Substitutions in a nanobody against a DUF2922 domain-containing protein

Target, a DUF2922 domain-containing protein from Clostridia: MRKIAARLQLTFRTAGGSRRTISIEDPKTNLTDVEVQAAMDTIIAKNIFGTSDGDLVGVVSAQIVTTEVQEFNVM

Starting nanobody, numbered sequentially rather than by an antibody scheme: QLQLVESGGGLVQAGGSLRLSCTASGSAASMGWFRQGPGKEREFVASIVIENGKKYYVDSVKGRFTISRDNAKNTLYLQMNSLKSEDTAVYYCAALEVEGTHLLYHWGKGTRVTVSS

The two are predicted to dock like this:
Amino acid sequence: MRKIAARLQLTFRTAGGSRRTISIEDPKTNLTDVEVQAAMDTIIAKNIFGTSDGDLVGVVSAQIVTTEVQEFNVM
Amino acid sequence: QLQLVESGGGLVQAGGSLRLSCTASGSAASMGWFRQGPGKEREFVASIVIENGKKYYVDSVKGRFTISRDNAKNTLYLQMNSLKSEDTAVYYCAALEVEGTHLLYHWGKGTRVTVSS
């Protein structure tokens, strides 16, 4: 049996100058660059992911990571 | 359950204008418009971040479309000017909530826009 999962990894800059990556589960399909940018700025504006190095204040990068697991029947 | 009701679609000649409206039954982190043309997937058009009013547009509509919101009426607008045949689509109002590690989208039923040559 083959299982495929996708995550949208969003990397932000903190006010203290470090980086924080948030992994979004089950992202919708057909994401465009502008849509992802808008979502990241929405996350910054909600200010709910504050860190010990300050709030999220900027956008660094975004990527989709896909994991495929193939299970074999053994017994 | 958040409800989104679109209106304002119709038939318009190329170069013309339309204004879409979306009334929401509640609040969201951001609101926006998506569209689905014939044989295509639903694509992002524009959005606005509710808390700070920051706006985003897909490149193909920049300078022609304007998103805005009337907070008192909880109503989202899309002013569409200089319409082109490629703008023909069903336009969906959308609301985005952020809960934990999930982006939750709420969709309206859509309003059809047809641009004739």

All structures and outcomes here are computed predictions, not measurements, and real binding may differ.

1. Would Y105→E disrupt binding to the target? Result: Yes, predicted binding is weaker. The binder's Y105 rests against target K28 and hydrogen-bonds to target E35, whereas the variant cannot be placed reliably. Glutamate probably fits poorly because it removes the ring and brings a negative charge near E35. The starting design remains the running best.

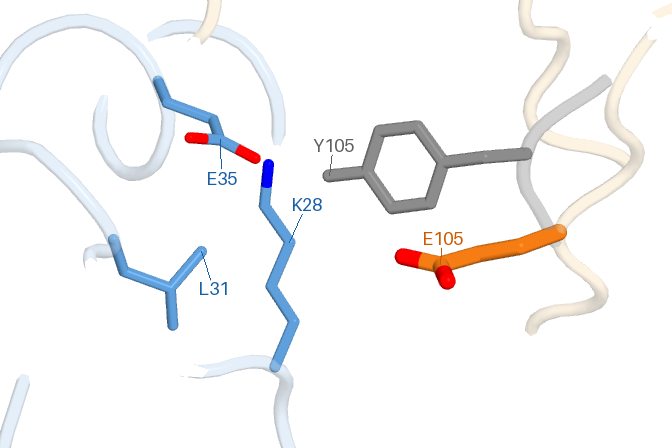
Y105→E, with the old side chain in gray, the new one in orange, and target K28, L31 and E35 in blue. The close-ups each come from a single predicted structure, whose polar contacts are dashed; a bond that most other predictions lack is treated as absent in the text.

2. Is N52→S harmful or helpful? Result: Harmful, according to the prediction. The binder's N52 only grazes target A45, yet with serine the binding geometry becomes uncertain. So faint a contact does not explain the loss. N52 stays.

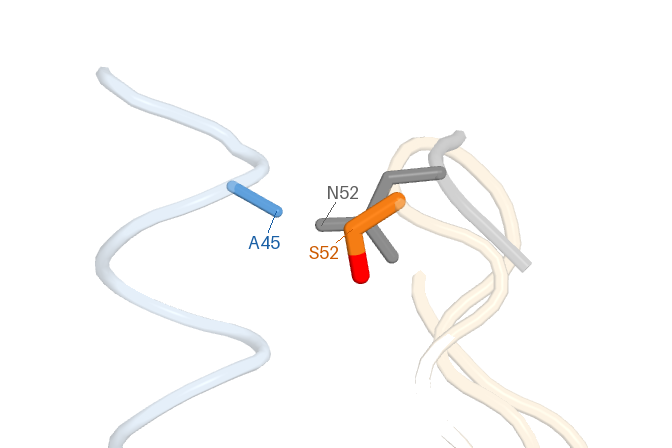
N52→S beside target A45.

3. Does Y56→W/L103→F cost us anything in binding? Result: Yes, some predicted binding is lost. The binder's Y56 lies against target A38 and D41 and hydrogen-bonds to D41, while its L103 meets target I24. The variant has no dependable placement. Tryptophan lacks tyrosine's hydroxyl, and both new side chains may be too bulky, but neither can be blamed individually. Both are dropped.

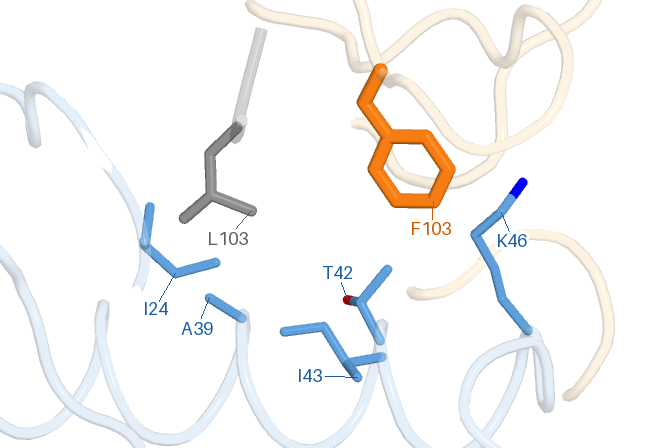
L103→F laid onto the earlier design's pose, with target I24, A39, T42, I43 and K46.

4. Is the V49→A/V98→S variant a stronger or weaker binder than the running best? Result: Weaker, as modelled. The binder's V49 touches target T42, and its V98 nestles among target I43, K46 and F49. With the smaller residues, no clear binding mode emerges. Lost nonpolar surface at either or both positions is a likely cause, and the valines stay.

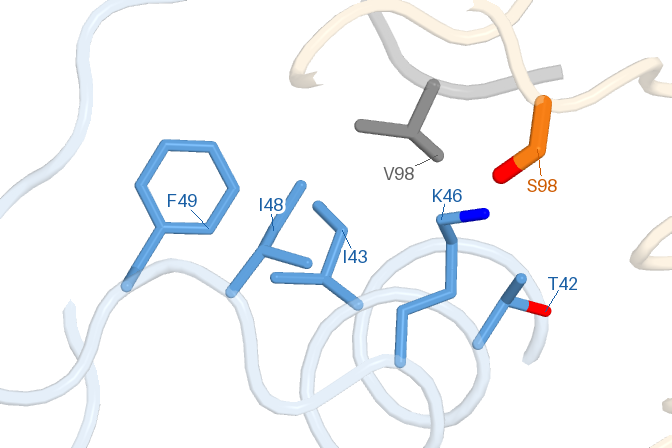
V98→S laid onto the earlier design's pose, with target T42, I43, K46, I48 and F49.

5. Would K54→D disrupt binding to the target? Result: Yes, binding is expected to suffer. The binder's K54 forms a salt bridge with D41 on the target's helix, and the aspartate variant docks only uncertainly. The charge reversal plausibly turns attraction into repulsion. K54 is retained.

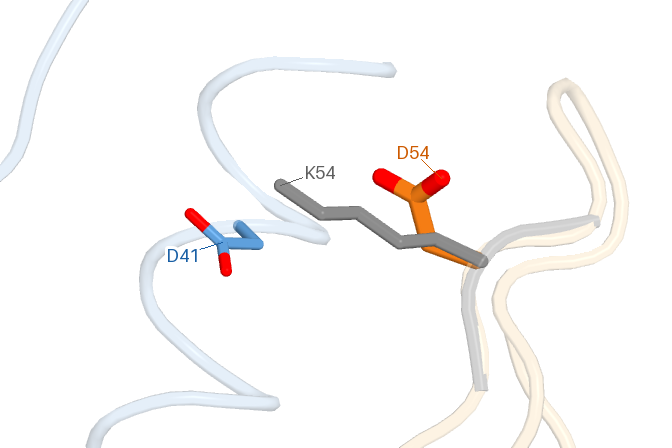
K54→D laid onto the earlier design's pose, beside target D41.

6. Is S30→R harmful or helpful? Result: Very harmful, the prediction suggests. The binder's small S30 sits directly against target T42, and with arginine there is no trustworthy arrangement of the complex. There may be too little room against the helix for such a long side chain. Serine stays.

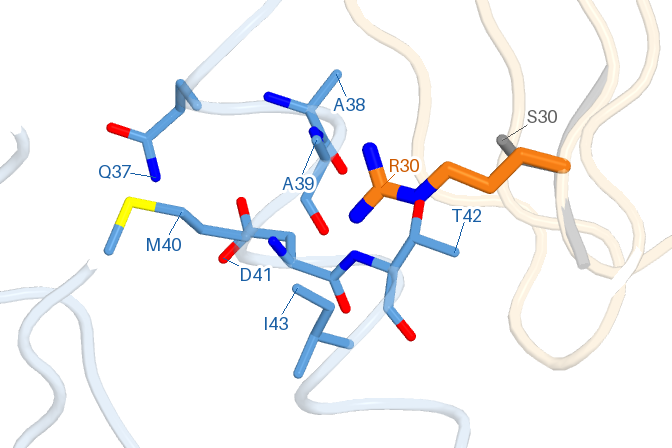
S30→R laid onto the earlier design's pose, along target residues Q37 to I43.

7. Does Y105→Q cost us anything in binding? Result: Yes, computed binding falls. Where the binder's tyrosine engages target K28 and E35, glutamine leaves the whole placement in doubt. Glutamine is neutral and can form hydrogen bonds, so charge repulsion cannot explain both this result and that of Y105→E. The ring's reach and flat surface seem to matter, and Y105 is kept.

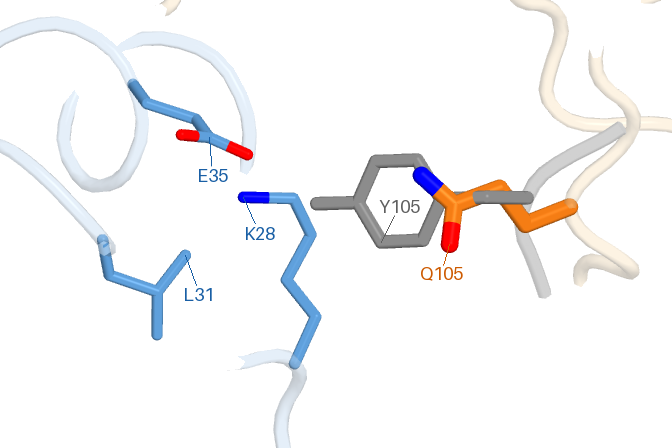
Y105→Q laid onto the earlier design's pose, with target K28, L31 and E35.

8. Is the E51→K variant a stronger or weaker binder than the running best? Result: Stronger, as predicted. The binder's E51 scarcely reaches target A45, but lysine lies against that residue and hydrogen-bonds to its backbone. Lysine can donate a hydrogen bond to a backbone carbonyl, which a charged glutamate cannot, and this may explain the gain. Elsewhere, binder E97 gains a salt bridge with target K46, and binder T101 gains packing and a hydrogen bond with target E25. This variant becomes the running best.

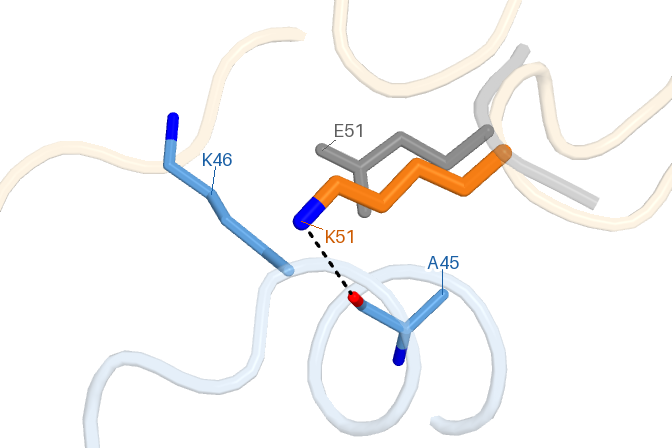
E51→K with target A45 and K46.

9. Would S30→I disrupt binding to the target? Result: Yes, predicted binding drops sharply. In the running best, binder S30 both touches and hydrogen-bonds to target T42, while the isoleucine variant finds no convincing fit. Since arginine and isoleucine both fare badly despite their different chemistry, the position probably needs small size, and perhaps the hydroxyl too. S30 stays.

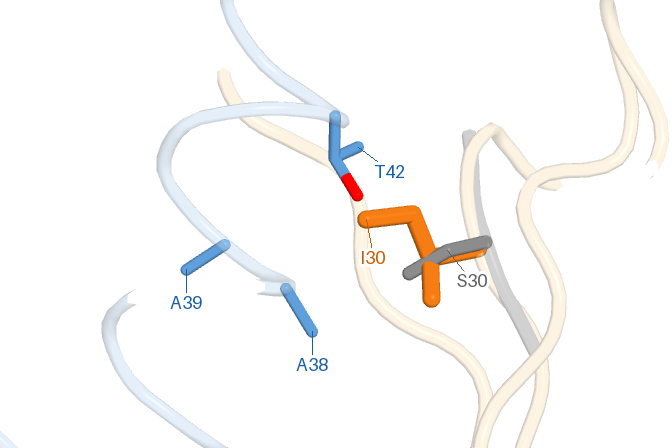
S30→I laid onto the earlier design's pose, with target A38, A39 and T42.

10. Is L96→N harmful or helpful? Result: Harmful, and by a wide predicted margin. The binder's L96 covers target A39 and T42, and with asparagine the binder's position is unresolved. The methyl groups of those target residues likely suit leucine better than a polar amide, which is costly to bury without hydrogen-bond partners. L96 is retained.

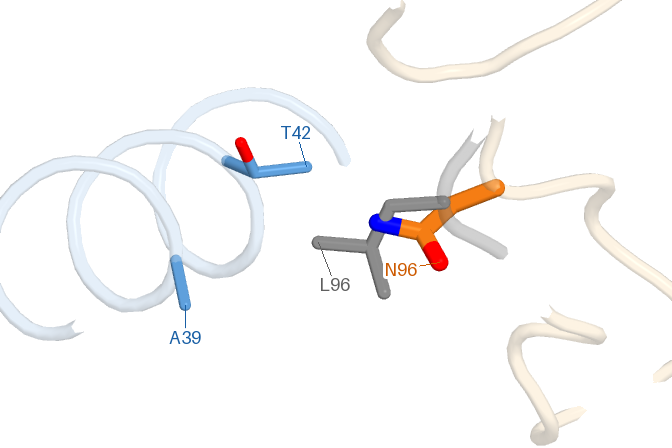
L96→N laid onto the earlier design's pose, with target A39 and T42.

11. Does A29→L/Y105→F cost us anything in binding? Result: Yes, modelled binding weakens. The binder also sits differently on the target. Its residue 29 goes from skimming target T42 and K46 to leaning on target T51. Its residue 105 leaves target K28 and E35, instead contacting target F49 and forming a backbone-to-backbone hydrogen bond with target S23. The missing hydroxyl, the bulkier leucine or both could drive the shift. Neither substitution is kept.

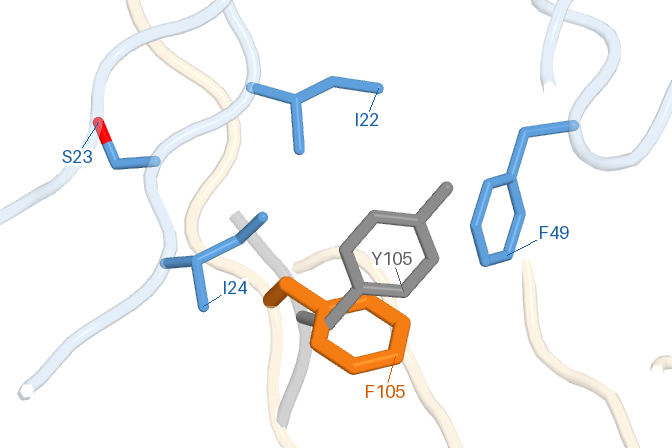
Y105→F with the old binder laid onto the new pose, near target I22, S23, I24 and F49.

12. Is the T101→V variant a stronger or weaker binder than the running best? Result: Stronger, by the prediction. Valine preserves the binder's backbone-to-backbone hydrogen bond and packing with target E25, but gives up threonine's additional hydrogen bond to it. Binder V98 also stops packing against target K46. These contacts do not account for the gain, though valine may offer the same branched shape with no hydroxyl to strip of water. T101→V joins E51→K in the running best.

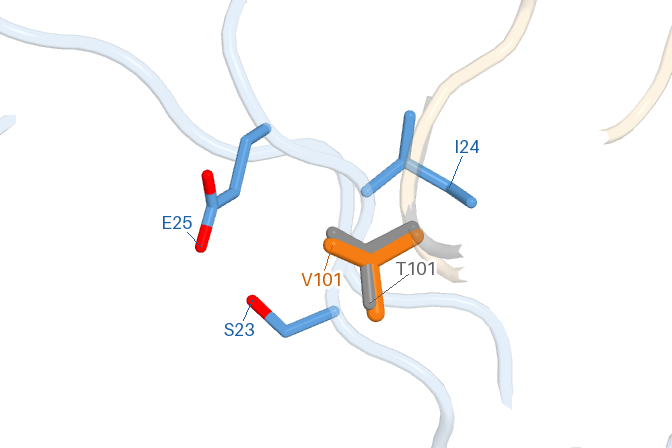
T101→V with target S23, I24 and E25.

13. Would V101→S disrupt binding to the target? Result: Yes, binding is predicted to weaken. Serine makes the same backbone hydrogen bond and packing with target E25, so the contacts offer no explanation. Valine's branching favors an extended backbone and may hold this stretch of the binder ready to pair with the target. V101 stays.

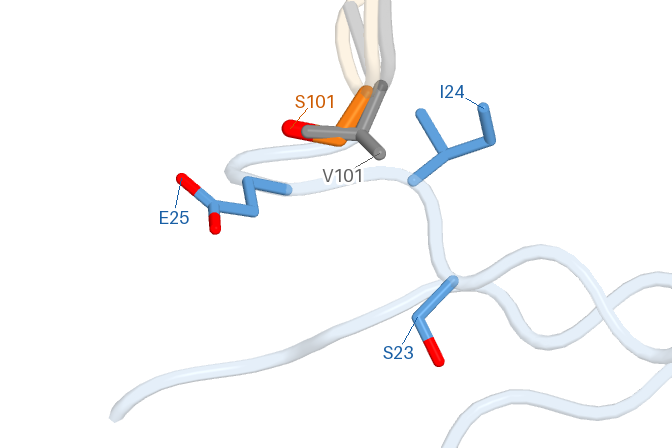
V101→S with target S23, I24 and E25.

14. Is G100→V harmful or helpful? Result: Severely harmful, as computed. The binder's G100 only brushes target F49, and valine makes similarly faint contact with target I22 and F49, which leaves the large drop unexplained. Glycine may allow a loop conformation that a residue with a side chain would strain. G100 is kept.

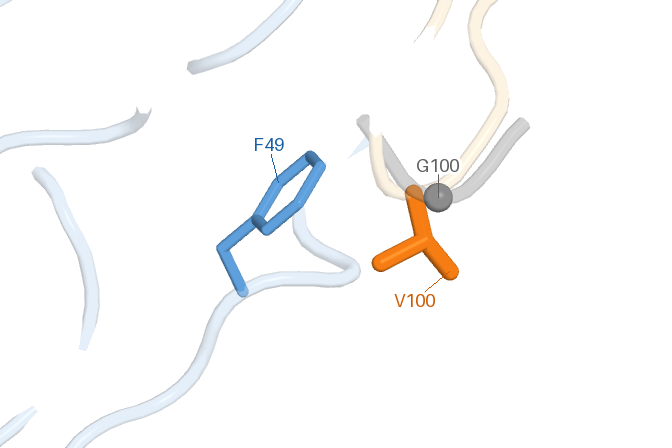
G100→V beside target F49.

15. Does E97→L cost us anything in binding? Result: Yes, expected binding declines. The binder's E97 forms a salt bridge with target K46, whereas leucine makes no consistent contact with the target. Neighboring binder V98 also loses its backbone hydrogen bond to K46, suggesting that the charge pair helps position the loop. E97 remains.

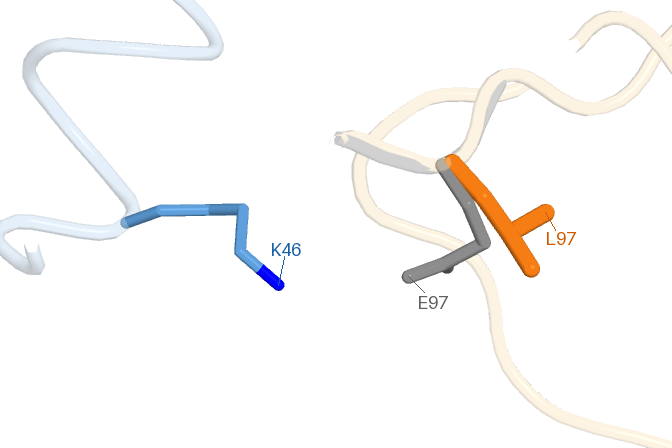
E97→L beside target K46.

16. Is the A29→D/V49→I variant a stronger or weaker binder than the running best? Result: Stronger, as modelled. The binder's A29 hardly meets target T42 and K46, but aspartate lies against K46 and forms a salt bridge with it. At binder position 49, isoleucine keeps the contact with target T42 and extends to target D41. Packing is lost between binder S30 and target T42, and between binder Y56 and target Q37. The new charge pair, the fuller packing or both may outweigh those losses, and the two substitutions are carried forward together.

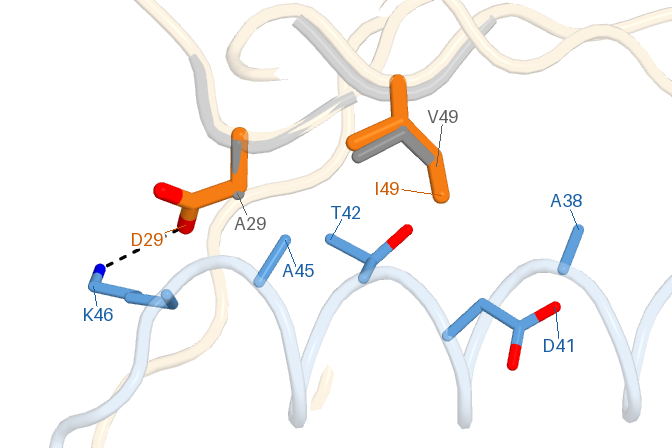
V49→I and A29→D with target A38, D41, T42, A45 and K46.

17. Would G100→W/Y105→D disrupt binding to the target? Result: Yes, predicted binding is far weaker. Tryptophan settles against target F49, which glycine only skims, but aspartate loses tyrosine's contacts with target K28 and E35 and finds no lasting replacement. Binder V101 loses its backbone pairing and packing with target E25, and binder K51 its packing with target A45. New contacts of binder S30 and L96 with target T42, and of binder V98 with target K46, do not compensate. Loop strain and repulsion from target E35 are both plausible, but this variant cannot separate them. Neither substitution is kept.

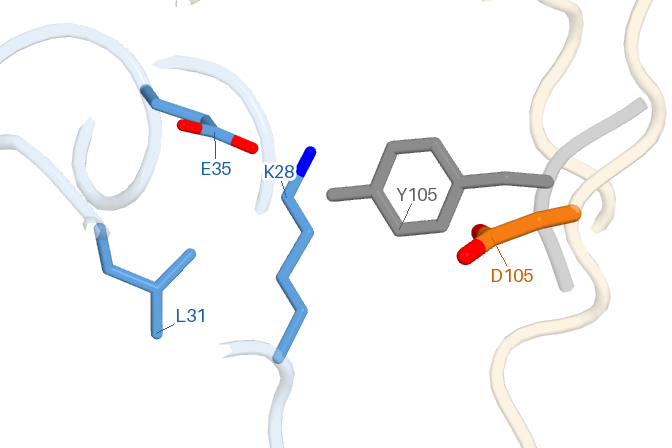
Y105→D with target K28, L31 and E35.

The best design overall carries A29→D/V49→I/E51→K/T101→V. It is predicted to bind far better than the starting design, and its interface is modelled with confidence.

Its sequence: QLQLVESGGGLVQAGGSLRLSCTASGSADSMGWFRQGPGKEREFVASIIIKNGKKYYVDSVKGRFTISRDNAKNTLYLQMNSLKSEDTAVYYCAALEVEGVHLLYHWGKGTRVTVSS

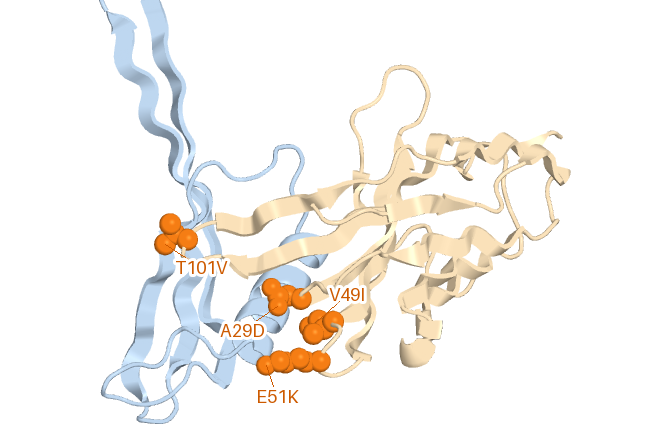
The whole final complex, with the target in pale blue, the binder in pale orange and the side chains that differ from the start as orange spheres.

Against this target, the predictions favor nonpolar side chains on the helix, flanked by complementary charges. Binder I49, L96 and V98 cover target A39, D41, T42 and I43. Acidic residues at binder positions 29 and 97 suit target K46, although only D29 makes that salt bridge in the best design, and its benefit is not separated from that of I49. Lysine is favored at binder position 54, opposite target D41, and at 51, beside target A45.

The predictions also favor tyrosines that both pack and hydrogen-bond: binder Y105 at target K28 and E35 and, on less direct evidence, binder Y56 at target D41. The binder's long loop does best with glycine at 100 and valine at 101, whose backbone pairs with target E25, while binder H102 and L103 meet target E25 and I24. Binder F34, E41, R42, F44 and W107 complete the interface around target K28, N30, V34 and E35, but are not varied here.

The predicted pitfalls in the binder are bulk at 30 or 100, a polar residue at 96, an acid at 51 or 54, loss of the acid at 97, serine at 52 or 101, and replacement of Y105. Shrinking 49 and 98 together, or enlarging 56 and 103 together, is also disfavored.